Target, an HU family DNA-binding protein: MAAYTKTALIKDVAEQLGTTTATTTRVLDAILAQIIGKTQDGENVTLKGFGSFRMRESAARQGRNPHTGETMEIPASRRLAFKASKARS

Starting binder, a nanobody: QVQLQESGGGLVQPGGSLRLSCAASGSTSSLDIMGWYRQAPGKQRELVAAINIDGLPSYADSVKGRFTISRDNAKNTVYLQMNSLKPEDTAVYYCTAVSFERLELYWGQGTQVTVSS

In silico complex, binder last:
């Protein structure tokens, strides 16, 4: 099944609002950049009634291979976590 | 990692022009947005202009018609042409870049722009 893309989202929203895809793109890109920047700085970005974004980081560390017992490196990681608000019907 | 290096700042008289450049190096394959913020002493940092990977620009109202942002994707470089400069444009100008893939916002060290007679 084909995914609903950023391009398709922009096209549909621009049509719904009677505006251009250029204007819609500017807004979406700005929103995404702000979420990344604020969460990178350790802030939560909360969209009341929808959910919140938080950047999660894990430092590089050593671990143990559970099959061999040998020490192995676990690299640092970064992910953007989203916690949805509970839906109401 | 991505490193951003600004150049082109300086002292200029009101009405004059400057062109800022910012070259990105390192892991530069996915810089979705490049742009410029500025911060005057005692003021909050503000977005001046941004441009996405497809060349679509955006501007703060205070600089529309006077500033032009552009980018060269082959060189991973963003430019800000600043015309009709005013004393209120005096600030440290910071290059920025955003990678959606890496979920990171990168900042340059800043370059001083001073508009004074």
């Amino acid at each position: 099944m084909a995914a609903y893309t950023k391009t398709a989202l922009i096209k549909d929203v621009a049509e719904q609002l009677g505006t251009t895809t250029a204007t819609t793109t500017r807004v979406l890109d700005a929103i995404l950049a702000q979420i990344i920047g604020k969460t990178q700085d350790g802030e939560n970005v909360t969209l009341k009634g929808f959910g919140s974004f938080r950047m999660r980081e894990s430092a590089a560390r050593q671990g143990r291979n559970p099959h061999t017992g040998e020490t192995m490196e676990i690299p640092a990681s970064r992910r953007l976590a989203f916690k949805a608000s509970k839906a109401r019907s | 990692q991505v490193q951003l290096q600004e150049s082109g700042g300086g002292l200029v008289q009101p009405g004059g022009s400057l062109r800022l450049s910012c070259a990105a190096s390192g892991s530069t394959s996915s810089l979705d947005i490049m742009g410029w913020y500025r911060q005057a002493p005692g003021k909050q940092r503000e977005l001046v202009a941004a441009i996405n990977i497809d060349g679509l620009p955006s501007y703060a109202d205070s600089v529309k018609g006077r500033f032009t942002i552009s980018r060269d994707n082959a060189k991973n470089t963003v430019y800000l042409q600043m015309n009709s400069l005013k004393p209120e444009d005096t600030a440290v100008y910071y290059c920025t870049a955003v990678s959606f893939e890496r979920l990171e916002l990168y900042w340059g060290q800043g370059t001083q722009v001073t508009v004074s007679s």

The site ran along a helical surface of the target, from R26 and D29 past hydrophobic L32 and I36 to Q40, and onto strands carrying M55 and R78 to L80. The binder's CDR2 lay against the R26 end, while CDR3 reached across to the strands. Numbering is sequential along each chain, not by an antibody scheme. All structures and binding effects here were computed, not measured.

## Candidate 1: F100R and E104T

In CDR3, F100 lay against target D29, L32 and I36, and E104 formed a salt bridge with target R78. The swaps F100R and E104T were predicted to leave the binder far less able to bind. No reliable pose emerged, so neither could be blamed individually.

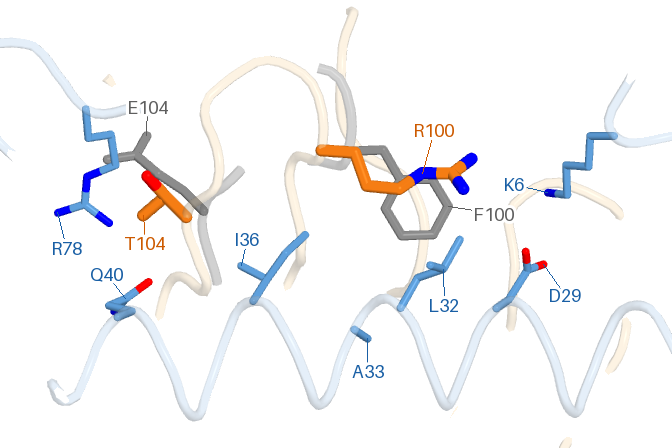
F100R and E104T near target D29, I36 and R78, with old side chains gray, new ones orange and target residues blue. Throughout, dashed lines are the polar contacts of just the one model drawn; the description keeps to bonds found in a majority of the models.

## Candidate 2: L56S and E104F

L56S shortened a CDR2 leucine touching target A22, T25 and R26, while E104F removed the salt bridge. With both in place, the binder appeared to match the starting design in predicted binding. S56 kept only R26, and F104 rested on target Q40 and R78. The new packing may have offset the losses.

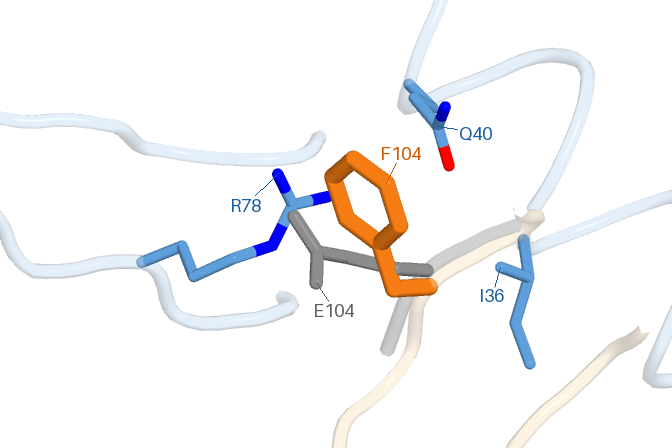
E104F beside target I36, Q40 and R78.

## Candidate 3: F100Y and L105R

F100Y added a hydroxyl to the ring beside target D29. L105R replaced a CDR3 leucine that touched target G37 and made a backbone hydrogen bond to Q40. The predicted advantage went to the variant, which became the best design so far.

Y100 hydrogen-bonded to D29 while still covering target L32 and I36, and R105 kept the backbone bond. Binder L103 also gained packing and a backbone hydrogen bond with target R78. Tyrosine plausibly suited a greasy patch with an acidic edge, but either swap could have brought the gain.

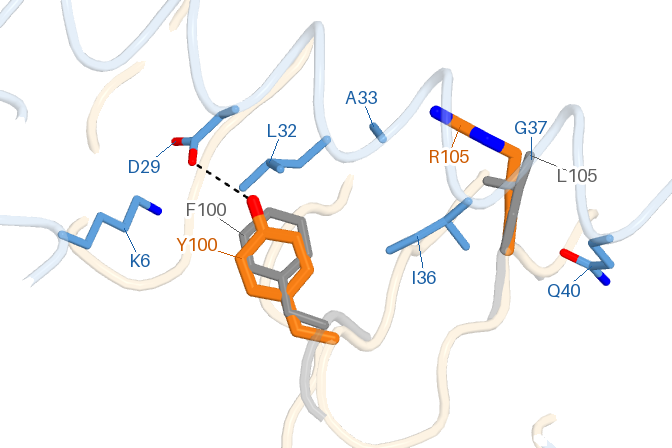
F100Y and L105R with target D29, L32, I36, G37 and Q40.

## Candidate 4: I33L

I33, in CDR1, rested against target D29. The I33L variant was expected to bind about as well as the best design so far, and was not kept. Leucine only grazed target D29 and A33, suggesting that close packing here mattered little.

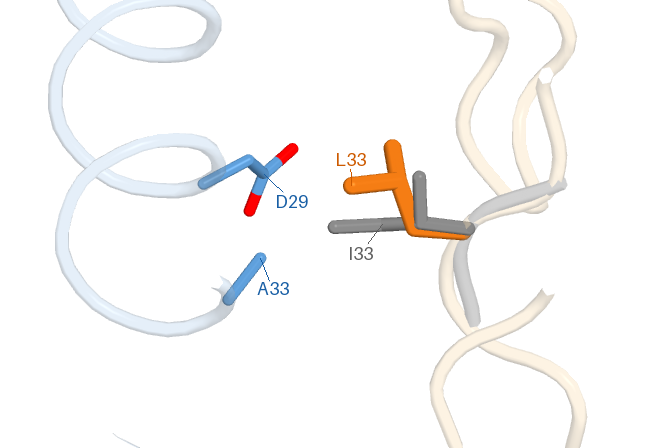
I33L beside target D29 and A33.

## Candidate 5: S58L and R105K

S58L changed a CDR2 serine touching target R26, and R105K changed the arginine bonded to target Q40. Of this variant and the best design so far, the latter was the better predicted binder. L58 still met R26, while K105 kept the backbone bond and added target G37, so the contacts did not explain the loss.

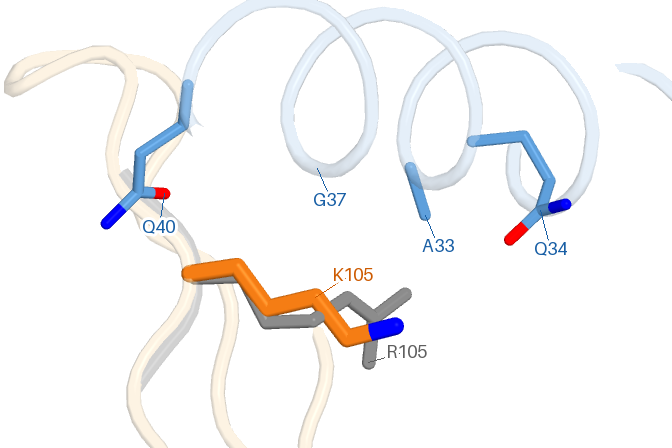
R105K near target G37 and Q40.

## Candidate 6: P57I and Y100F

P57I replaced a CDR2 proline with a backbone hydrogen bond to target R26, and Y100F removed the hydroxyl bonded to target D29. The pair was predicted to leave the binder about as able to bind, so P57 and Y100 stayed. I57 preserved the backbone bond, and F100 still covered target L32 and I36. The ring probably mattered more than its hydroxyl, unless I57 masked a loss.

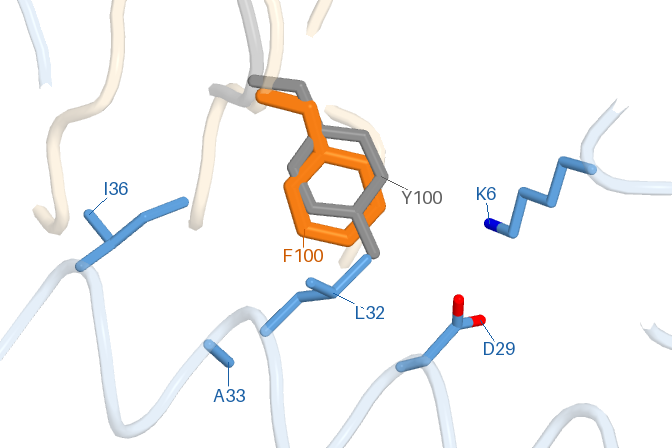
Y100F against target D29, L32 and I36.

## Candidate 7: I33D and R102H

I33D put an acid where isoleucine had touched target D29, and R102H changed a CDR3 residue that only brushed target R78. With these swaps, the modelled binder fell far short of the best design so far. D33 contacted target A33 instead, and H102 remained peripheral. Repulsion between binder D33 and target D29 was a plausible cause, though neither swap was tried alone.

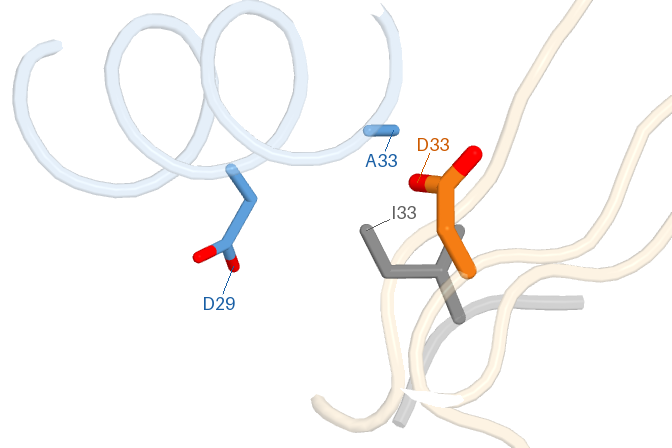
I33D near target D29 and A33.

## Candidate 8: Y100L

Y100L removed the ring spanning target D29, L32 and I36. In predicted binding, the advantage lay with the best design so far. Leucine reached only L32. Binder N52 also lost its hydrogen bond to D29, while binder L56 and L103 lost target T25 and M55, respectively. Hydrophobicity alone seemed insufficient without the ring's breadth.

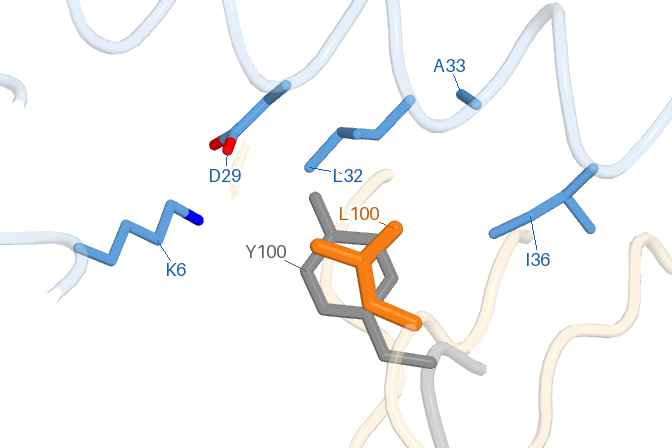
Y100L among target D29, L32 and I36.

## Candidate 9: Y100K and L103V

Y100K replaced that same ring with a charged chain, and L103V shortened a CDR3 leucine nestled among target I36, M55 and R78 to L80. The variant was expected to bind far less avidly than the best design so far. It could not be placed with confidence, perhaps because two hydrophobic anchors were disturbed together.

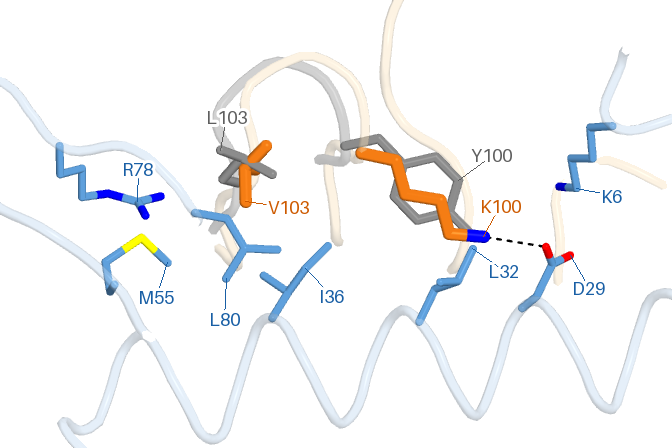
Y100K and L103V with target D29, L32, I36, M55 and L80.

## Candidate 10: R105K

R105K now came alone, at the position with a backbone bond to target Q40. Between arginine and lysine, the better predicted binder was the existing arginine design. Lysine again kept the bond and touched target G37, leaving the cause unclear. This swap could by itself account for the loss in candidate 5.

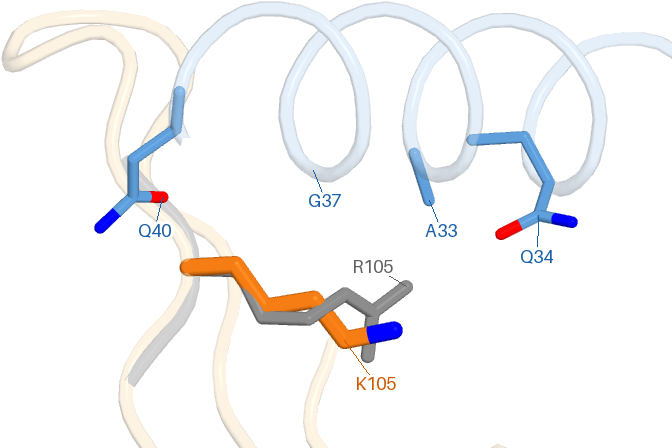
R105K alongside target A33, Q34, G37 and Q40.

## Candidate 11: Y100R and E104V

Y100R replaced the tyrosine bonded to target D29, and E104V replaced a glutamate lying against target R78. Together they were predicted to leave the binder much less able to bind. R100 kept the hydrophobic contacts and formed a salt bridge with D29, but came close to target K6. V104 touched target Q40 instead of R78. Repulsion from K6 may have outweighed the new bridge.

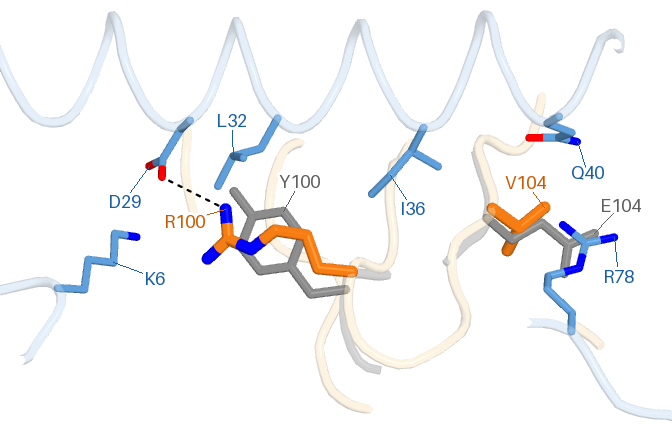
Y100R and E104V near target K6, D29, Q40 and R78.

## Candidate 12: E104W

E104W exchanged the glutamate against target R78 for a large aromatic. With it in place, the binder was predicted to outbind the best design so far, and the swap was carried forward. W104 lay against both target Q40 and R78, and the backbone hydrogen bond to R78 passed from binder L103 to R102. The broad indole probably offered a good surface for the flat amide and guanidinium groups of those target side chains.

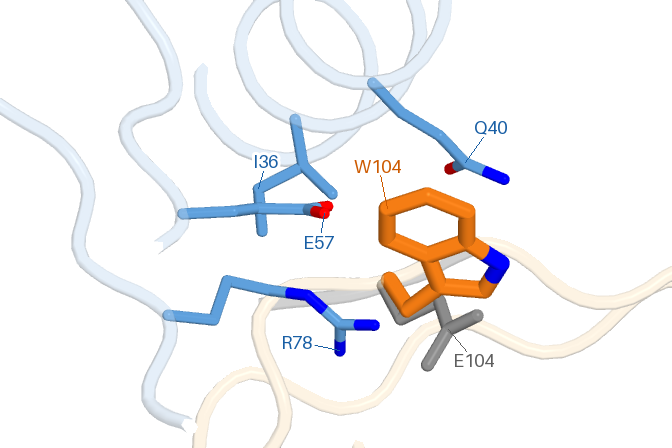
E104W beside target I36, Q40, E57 and R78.

## Candidate 13: P57S and W104G

P57S changed the proline bonded to target R26, and W104G stripped away the side chain covering target Q40 and R78. The computed comparison favored the best design so far. S57 kept the backbone bond, but G104 hardly reached the target. Lost tryptophan packing was the likelier cause, though both swaps could also have loosened their loops.

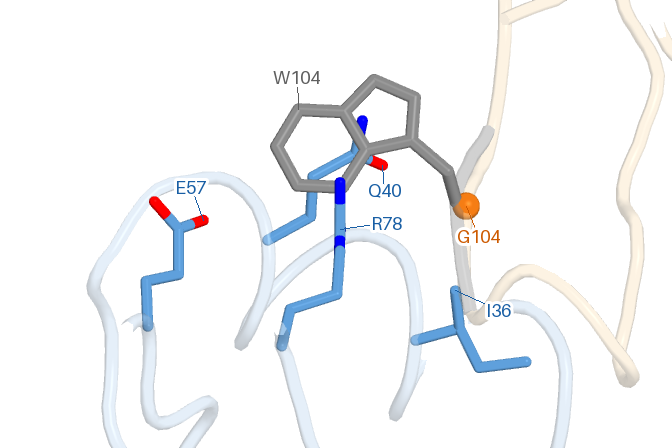
W104G near target I36, Q40 and R78.

## Candidate 14: S99G and R105S

S99G altered a CDR3 serine that skimmed target I36, and R105S shortened the residue bonded to target Q40. This variant was expected to bind much more weakly than the best design so far. No dependable pose was available to show why, although glycine may have made CDR3 too flexible.

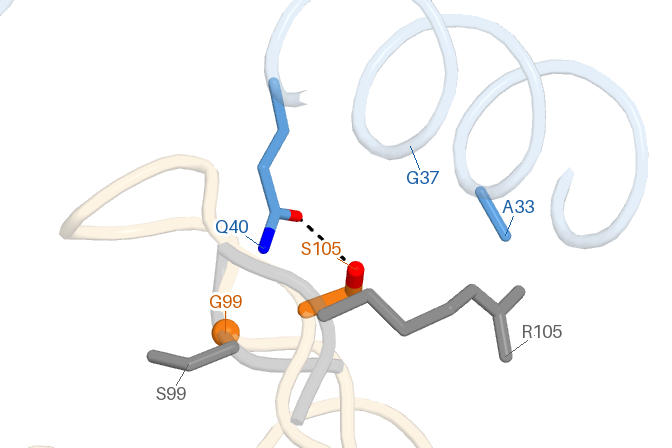
S99G and R105S with target A33, G37 and Q40.

## Candidate 15: Y100M and L103M

Y100M replaced the ring over target L32 and I36, and L103M the leucine between I36 and the target's strands. Of the two designs, the best so far remained the stronger predicted binder. M100 touched only L32, and M103 only target I36 and L80. Binder L56 and S58 lost contacts too. Flexible methionines seemed to fit these surfaces less well, though their effects could not be separated.

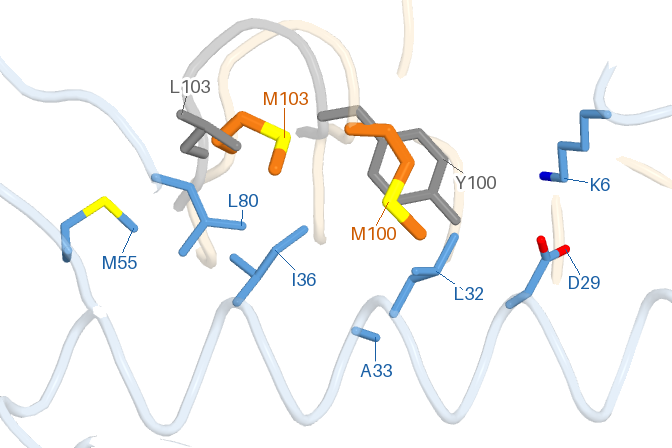
Y100M and L103M among target L32, I36, M55 and L80.

## Candidate 16: Y100R

Y100R, this time alone, replaced the tyrosine contacting target D29, L32 and I36. It was predicted to leave the binder far less able to bind. R100 lost those contacts and sat near target K6, while binder D32 approached the like-charged target D29. Losing the ring and adding a positive charge here probably contributed to the large drops in candidates 1, 9 and 11 as well.

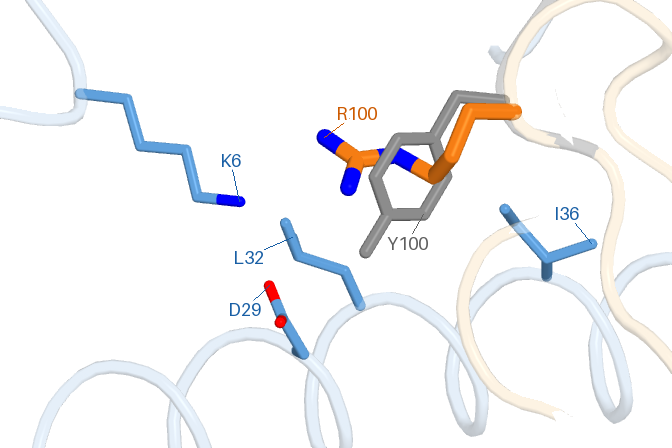
Y100R near target K6, D29, L32 and I36.

## The final design

The best design overall was candidate 12, carrying F100Y, E104W and L105R. It was predicted to bind far better than the start, with moderate confidence in the modelled interface.

Final sequence: QVQLQESGGGLVQPGGSLRLSCAASGSTSSLDIMGWYRQAPGKQRELVAAINIDGLPSYADSVKGRFTISRDNAKNTVYLQMNSLKPEDTAVYYCTAVSYERLWRYWGQGTQVTVSS

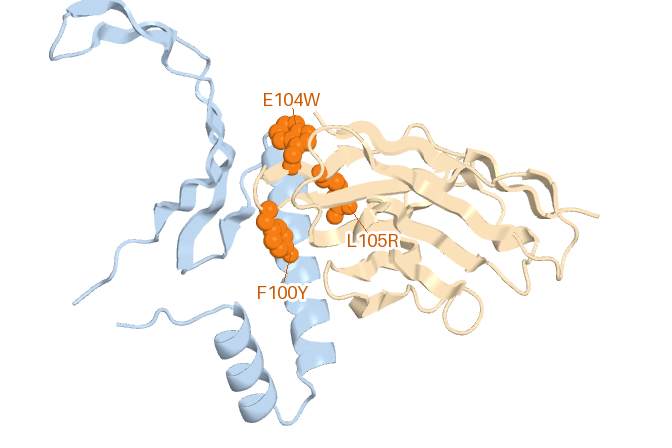
The final complex, with the target pale blue, the binder pale orange and the side chains from F100Y, E104W and L105R as orange spheres.

Against this target, the predictions favored an interface carried by the binder's CDR3. Position 100 did best with an aromatic ring over target L32 and I36, with tyrosine also bonding to D29. Position 104 favored tryptophan against target Q40 and R78, and 105 preferred arginine to lysine. Leucine at 103 linked the target's helix and strands, though it was only ever changed together with position 100. Binder N52 and residues 56 to 58 supplied supporting contacts around target D29 and R26.

The clearest thing to avoid was a positive charge at binder position 100, where target D29 offered a salt bridge but target K6 lay close by. Aliphatic chains there also fared worse. On the weaker evidence of paired swaps, the predictions also disfavored an acid at binder position 33 and trimming CDR3 residues down to glycine or serine.